The binder covers a mostly helical surface of its target, a PadR family transcriptional regulator from Actinomycetes. Charged side chains lie among nonpolar patches there, with a strand region along one edge. All structures and binding outcomes described here are computed, and none comes from an experiment.

Target sequence: MEDDELSLTAYAVLGVLSMNGELLTAGEIKQRATYALRFFWGSPAVSHIRRELQRMLALGLVEEHEIPLGGVRRAQAYQTTGPGERRLRDWVAQDAADDAVVIRNPLLLRIFLGRAIPAEDVLKIIDRRLRQVGADLAEVLQGRRRGDAMGLTPHPDRRFSAAVSDYTIRQLYFDQANLQQLRDTVAAFDAPPPPGNPPFRLKEPPVTR

Starting minibinder, 76 residues: DRLFLRYINFDDFDFDDDEDDDDARRAARLLRRLEDGDEDDDFEIVQEMQRLADSTDIFVVRRALRLVTNFYFLFF

Here is the predicted structure of the unmutated complex.
């Protein structure tokens, strides 16, 4: 039946639960997904996570337990089941031919449409992203240093996440370099054109040369 | 540089009013030391958190310490 297929969000939730030995609330799943998957999977809203938890609960892939949080506070928390672990393992092992990489980059869309605003304001947008990428890179490098210093990089439970972290570090360096080049290009728009080449204007009709 | 701390909400771990046990007080002190300390002390504090999590019978204490130590060792 079509109800047998889990969403990518459901598998991410199962993965977070499988990687952690403790019962997690939906909010704690959100926090871990936001941290652990932030560079290759968008973190879903807590409401989406709760919806997937309810679906997986109905399928027997997770368990729900009421736990104390401290004082009088109590919350629903979750862990995987044996069937949940098997479902996750089978999904990881599947042929990934259908896993298209979809790039959603609203920054590039805004810059693509940058004629709508002064170039100075486009530069501000790029500079803000450069600061963000720098902060992200510092965070990933700090985590890499912790893992390396403690011998976790080759550890069987951590070596795959370490390899993905290395991939992410290279992507962040690449993003930083690409953004810097883009900034330099936009900053040069007020420079005179090179000698010998007439200006080209795309807004003119093609027949009015 | 202690950027992983921004993913830990230390206010979620309140043992002082709910626990009369020494483990709860020790956990609260360790959490404050991690939050307030510097990077050079973090590994030692995390190791103490792991030892307390492994020995304590108090569910709330064990869970909180393991959530924090798992974040410390988490890198992606």
């Amino acid at each position: 039946m079509e109800d047998d297929e889990l969403s990518l969000t459901a598998y991410a939730v199962l993965g977070v639960l499988s990687m952690n030995g403790e019962l997690l609330t939906a909010g704690e799943i959100k926090q871990r997904a936001t941290y652990a998957l932030r560079f290759f999977w968008g973190s879903p809203a807590v409401s989406h996570i709760r919806r997937e938890l309810q679906r997986m609960l109905a399928l027997g892939l997770v368990e729900e337990h009421e736990i104390p949080l401290g004082g009088v506070r109590r919350a629903q928390a979750y862990q995987t089941t044996g069937p949940g672990e098997r479902r996750l393992r089978d999904w990881v092992a599947q042929d990934a031919a259908d896993d298209a990489v979809v790039i959603r980059n609203p920054l590039l869309l805004r810059i693509f449409l940058g004629r709508a605003i002064p170039a100075e304001d486009v530069l501000k947008i790029i500079d803000r992203r450069l600061r963000q990428v720098g902060a992200d890179l510092a965070e990933v490098l700090q985590g890499r240093r912790r893992g390396d210093a403690m011998g976790l990089t080759p550890h069987p439970d951590r070596r795959f996440s370490a390899a993905v972290s290395d991939y992410t570090i290279r992507q962040l360096y690449f993003d930083q370099a690409n953004l810097q080049q883009l900034r330099d290009t936009v900053a040069a728009f007020d420079a005179p054109p090179p000698p010998g080449n007439p200006p080209f204007r795309l807004k003119e009709p093609p027949v009015t040369r | 540089d202690r950027l992983f701390l921004r993913y830990i909400n230390f206010d979620d771990f309140d043992f002082d009013d709910d626990e009369d046990d020494d483990d709860a007080r020790r956990a609260a002190r360790l959490l404050r030391r991690l939050e307030d300390g510097d990077e050079d002390d973090d590994f030692e504090i995390v190791q103490e958190m792991q030892r307390l999590a492994d020995s304590t019978d108090i569910f709330v204490v064990r869970r909180a310490l393991r959530l924090v130590t798992n974040f410390y060792f988490l890198f992606f």

The binder's fourth helix and C-terminal tail supply most of the starting interface, joined by its first and third helices. Each variant edits the working design, the best binder found so far.

## Variant 1

Arginine goes in place of both Asp1 and Leu3, and leucine in place of both Phe43 and Phe71. The combination is predicted to be neutral and is not kept. Binder Arg3 gains a salt bridge to target Glu139, but position 1 loses its backbone hydrogen bond to target Gln142. Binder Leu71 holds target Tyr35 while releasing Arg32. These changes may cancel.

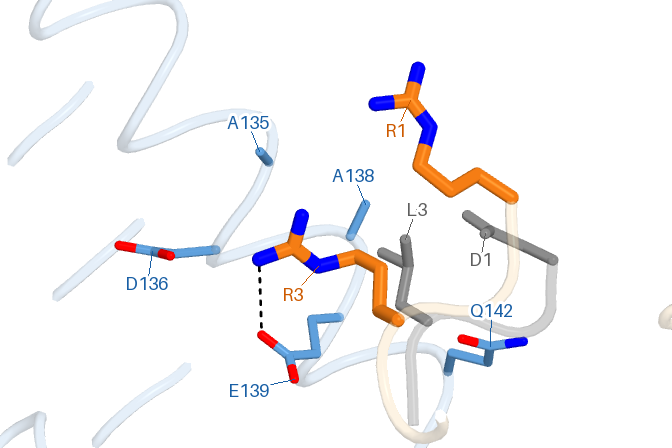
Arginine in place of Leu3 and Asp1, with old side chains gray, new ones orange, and target residues, including Glu139 and Gln142, blue. Only one of the repeated predictions is pictured each time, with dashes for its possible hydrogen bonds; the discussion ignores those that don't recur across predictions.

## Variant 2

With methionine in place of Arg6, tyrosine of Phe73, glutamate of Leu74 and asparagine of Phe75, the binder ranks far lower and cannot be placed reliably. Plausibly, polar replacements suit neither Leu74's place against target Tyr35 nor Phe75's against target Gly143 and Gly147. Methionine also cannot make the salt bridge to target Glu139.

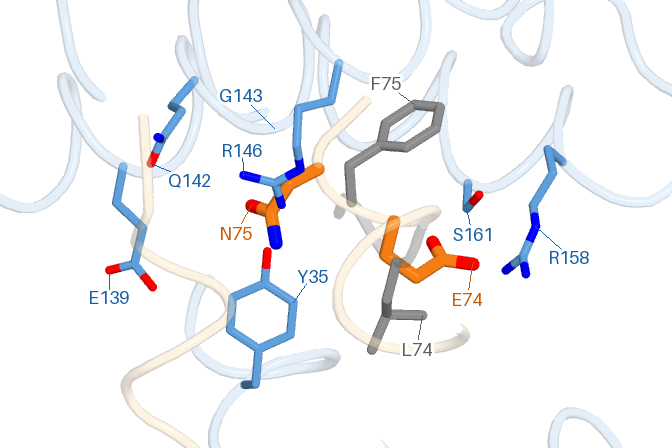
Asparagine in place of Phe75 and glutamate of Leu74, overlaid on the earlier pose near target Tyr35 and Gly143.

## Variant 3

This variant has tryptophan in place of Phe59, valine of both Phe71 and Leu74, and histidine of Phe76. It is predicted to bind much more weakly. No dependable complex emerges, so the cause is uncertain, though both valines shorten side chains that rest on target Tyr35.

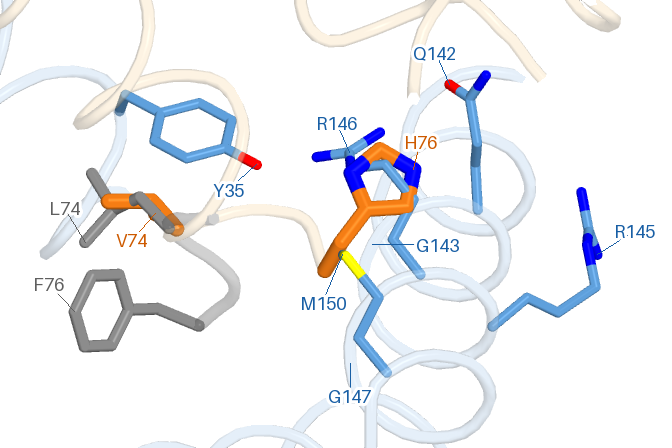
Histidine in place of Phe76 and valine of Leu74, superimposed on the earlier pose near target Tyr35 and Arg146.

## Variant 4

Serine in place of Asp16, valine of Phe43 and glutamine of Glu48 are together predicted to be beneficial, and all enter the working design. Binder Val43 still meets target Met150, while Gln48 makes no lasting contact. Near Ser16, binder Asp14 now lies against target Gly70, and binder Asp17 hydrogen-bonds to the backbone of target Gly71. Removing a charge may help this acidic loop settle.

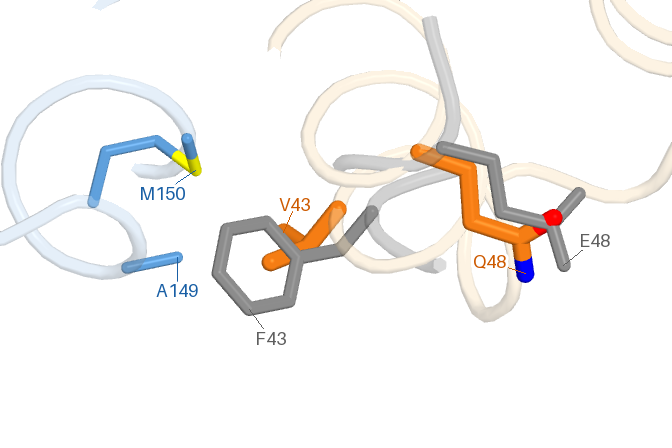
Valine in place of Phe43 and glutamine of Glu48, with target Ala149 and Met150.

## Variant 5

With glycine in place of Asp1, leucine of Asp17 and methionine of Arg66, the binder ranks about level with the working design, which stays. Binder Leu17 trades a hydrogen bond for packing on target Gly71, perhaps an even exchange. Gly1 loses contact with target Gln142, and binder position 66 remains peripheral.

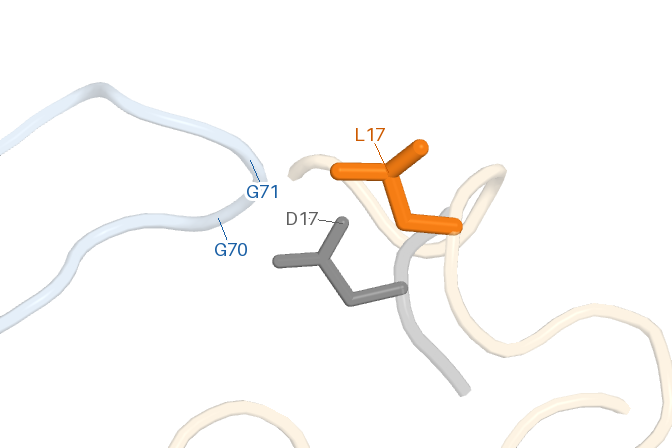
Leucine in place of Asp17, beside target Gly70 and Gly71.

## Variant 6

Methionine goes in place of Tyr7, valine of Phe71 and tyrosine of Phe73. The variant ranks lower. Binder Met7 still touches target Tyr35 but lacks tyrosine's hydrogen bond to target Glu139. Val71 no longer reaches target Tyr35, and Tyr73 gives up target Met150. Any of these losses could contribute.

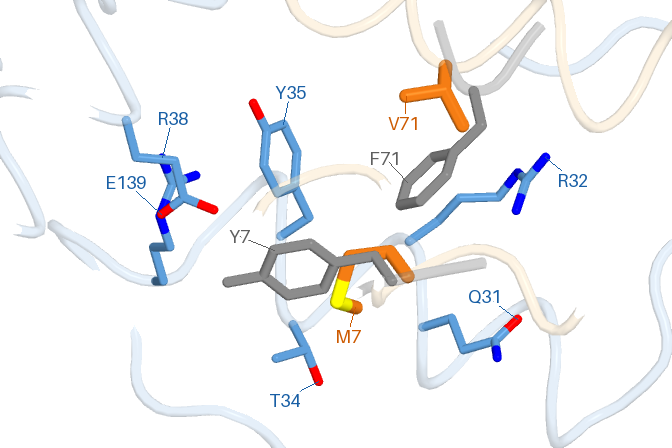
Methionine in place of Tyr7 and valine of Phe71, near target Arg32, Tyr35 and Glu139.

## Variant 7

Here arginine stands in place of Tyr7, isoleucine of Val60, tryptophan of Phe71 and threonine of Tyr72. The design is predicted to bind more weakly. Binder Arg7 takes over Arg6's salt bridge to target Glu139, but sits near the like charge of target Arg38. Thr72 loses the ring's packing on target Arg146 and Met150, and Ile60 loses target Leu69. Trp71's wider reach apparently does not compensate.

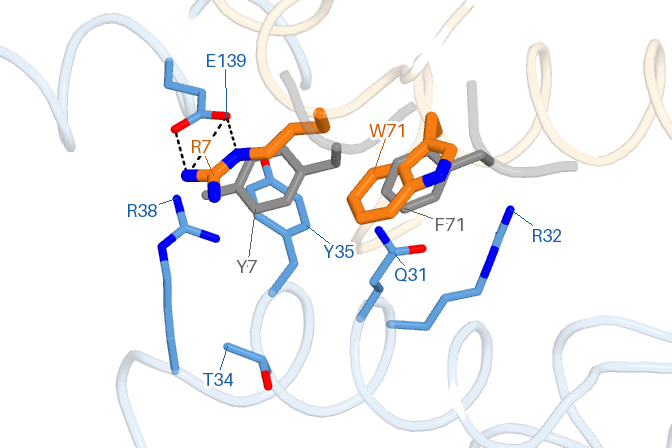
Arginine in place of Tyr7 and tryptophan of Phe71, among target Tyr35, Arg38 and Glu139.

## Variant 8

Threonine in place of Glu39 and valine in place of Arg63 are predicted to be strongly deleterious, leaving the binding orientation unresolved. In the working design, Glu39 only grazes the target, whereas Arg63 pairs with target Glu28, hydrogen-bonds to the backbone of target Leu23 and leans on target Ile67. Short, uncharged valine cannot do all this, making it the likelier cause.

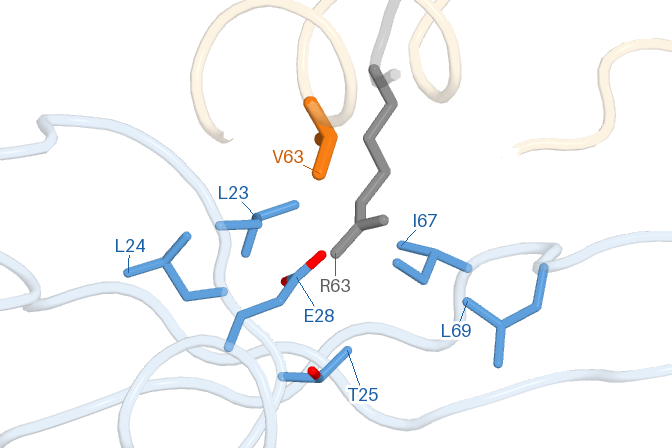
Valine in place of Arg63, with target Leu23, Glu28 and Ile67.

## Variant 9

The edits are arginine in place of Gln47, methionine of both Phe73 and Leu74, and isoleucine of Phe76. This variant is predicted to bind more tightly and becomes the working design. Binder Arg47 gains a hydrogen bond to the backbone of target Ala149. Met74 adds packing on target Arg32 and shifts its backbone hydrogen bond from target Tyr35 to Arg146. Met73 keeps target Met150 and Leu152, while Ile76 keeps target Phe40 and Val164, where Phe76 sits by this stage. These nonpolar patches apparently need no aromatic partner, though no single edit can take the credit.

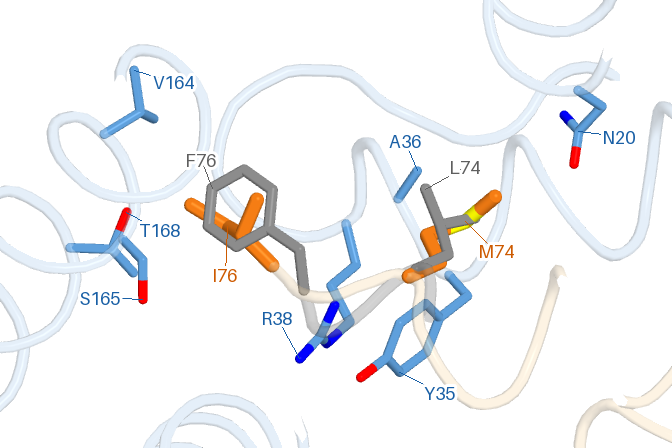
Isoleucine in place of Phe76 and methionine of Leu74, near target Tyr35, Arg38 and Val164.

## Variant 10

With isoleucine in place of Leu3 and histidine in place of Tyr72, the design ranks lower. Binder Ile3 still meets target Glu139. His72 retains target Arg146 but loses Met150, suggesting that a smaller, more polar ring covers this patch less well. Binder Met74 also loses its backbone hydrogen bond.

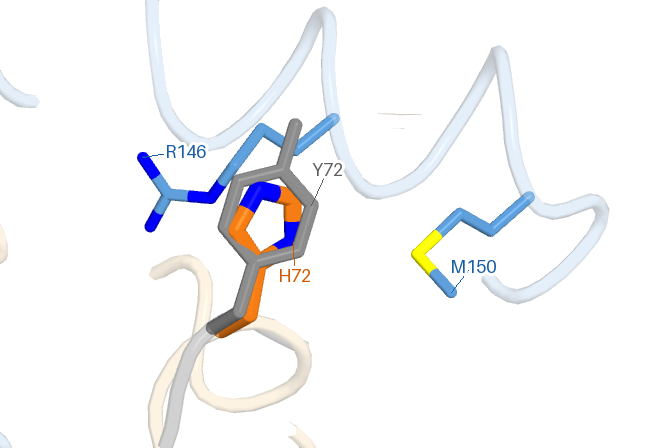
Histidine in place of Tyr72, beside target Arg146 and Met150.

## Variant 11

Tryptophan goes in place of Asp1, threonine of Asp14, alanine of Asp17 and leucine of Glu39. The result is predicted to bind far more weakly. The binder's acidic loop lets go of target Gly70 and Gly71, and Leu39 only skims target Gln142, where glutamate packs in the working design. These losses probably outweigh Trp1's new contact with target Arg146.

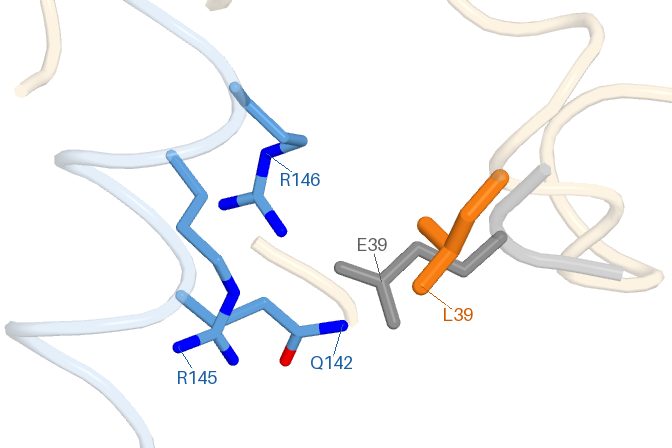
Leucine in place of Glu39, near target Gln142, Arg145 and Arg146.

## Variant 12

Leucine in place of Asp17, valine of Arg63, tyrosine of Phe71 and glutamine of Met74 are predicted to be highly deleterious, with no trustworthy placement on the target. Valine at binder position 63 is shared with variant 8, which again implicates the missing arginine, although neither variant isolates it.

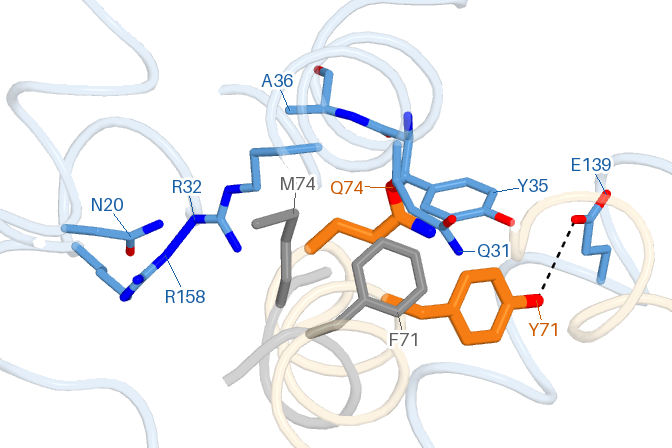
Glutamine in place of Met74 and tyrosine of Phe71, with target Arg32, Tyr35 and Ala36.

## Variant 13

This variant carries phenylalanine in place of Tyr72 and lysine in place of Ile76. It ranks far lower. Binder Phe72 preserves the ring's packing but loses the backbone hydrogen bond to target Arg146. Lys76 leaves target Phe40 and Val164 for glancing contacts, suggesting that this nonpolar site disfavors a charged side chain.

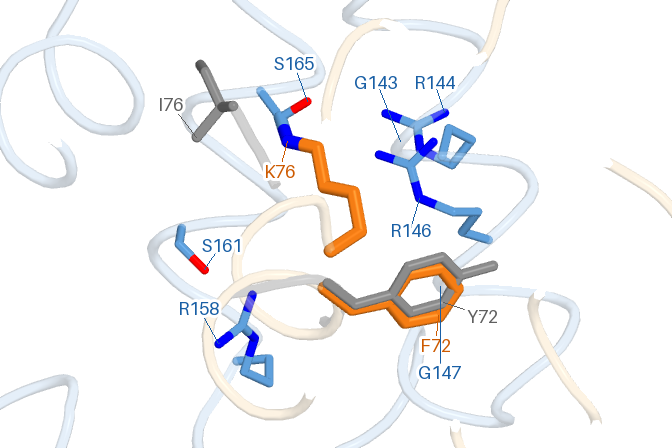
Lysine in place of Ile76 and phenylalanine of Tyr72, near target Arg146 and Ser161, with the old binder overlaid on the new pose.

## Variant 14

With proline in place of Leu3 and alanine in place of Asp12, the binder ranks higher, and both edits are kept. Pro3 contacts target Gln142 as well as Glu139, while position 12 still only brushes target Arg73. Proline often suits the start of a helix and may steady this one. Binder Met73 and Ile76 also gain backbone hydrogen bonds, distant changes that the local contacts do not explain.

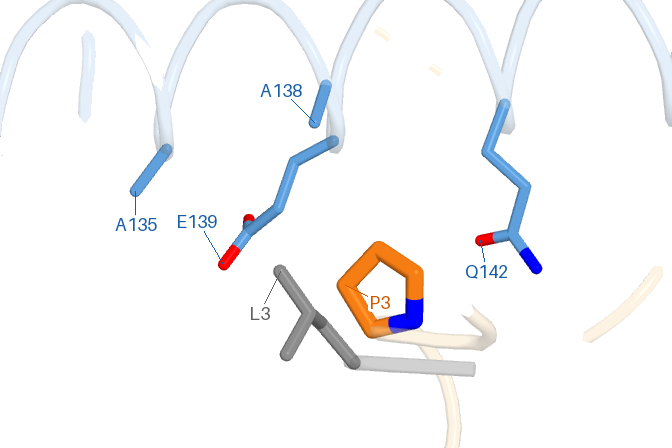
Proline in place of Leu3, beside target Glu139 and Gln142.

## Variant 15

Leucine goes in place of Arg2 and isoleucine in place of Phe71. The variant is predicted to bind much more weakly. Binder position 2 stays marginal, but Ile71 loses target Tyr35, as Val71 does in variant 6. Since leucine keeps that contact in variant 1, branching next to the backbone may be the problem.

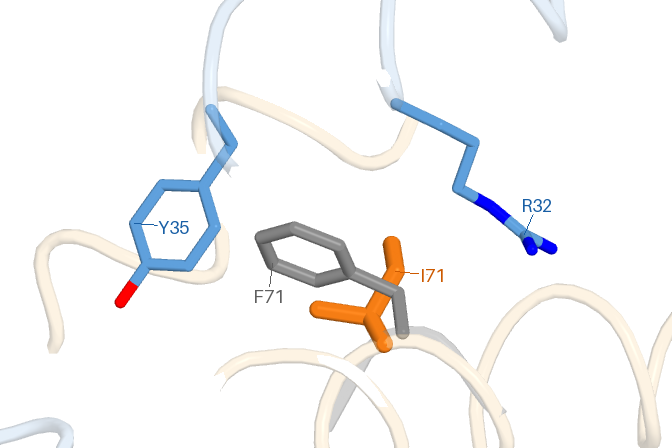
Isoleucine in place of Phe71, near target Arg32 and Tyr35.

## What the target wants

Variant 14 is the best design overall. It includes the edits of variants 4 and 9, ranks far higher than the start, and has a confidently predicted interface.

Final sequence: DRPFLRYINFDAFDFSDDEDDDDARRAARLLRRLEDGDEDDDVEIVRQMQRLADSTDIFVVRRALRLVTNFYMMFI

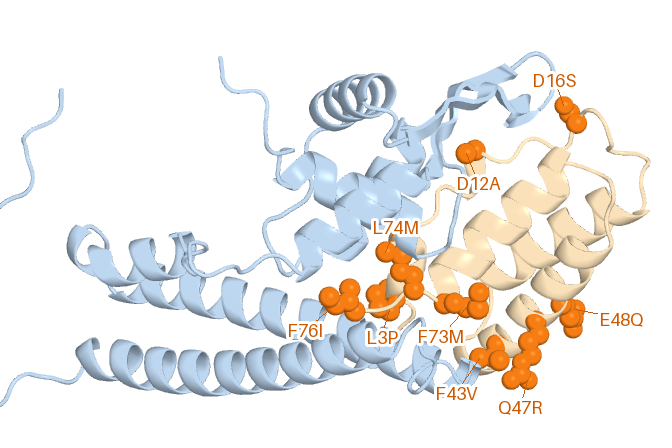
The final complex, with the target pale blue, the binder pale orange and side chains that differ from the start as orange spheres.

The predictions favor a nonpolar core with polar anchors, although grouped edits make each preference an inference. On the binder's fourth helix, they favor Arg63 opposite target Glu28, phenylalanine or perhaps leucine at 71 against target Tyr35, and Tyr72 across target Arg146 and Met150. Binder positions 73 to 76 do best with hydrophobic side chains, here methionine, methionine, phenylalanine and isoleucine. Around this core, the best design sets Pro3, Arg6 and Tyr7 against target Glu139 and keeps its acidic loop on target Gly70 and Gly71.

The predictions argue against valine at binder position 63, valine or isoleucine at 71, smaller polar residues at 72, polar or charged side chains in the tail, and edits that detach the acidic loop.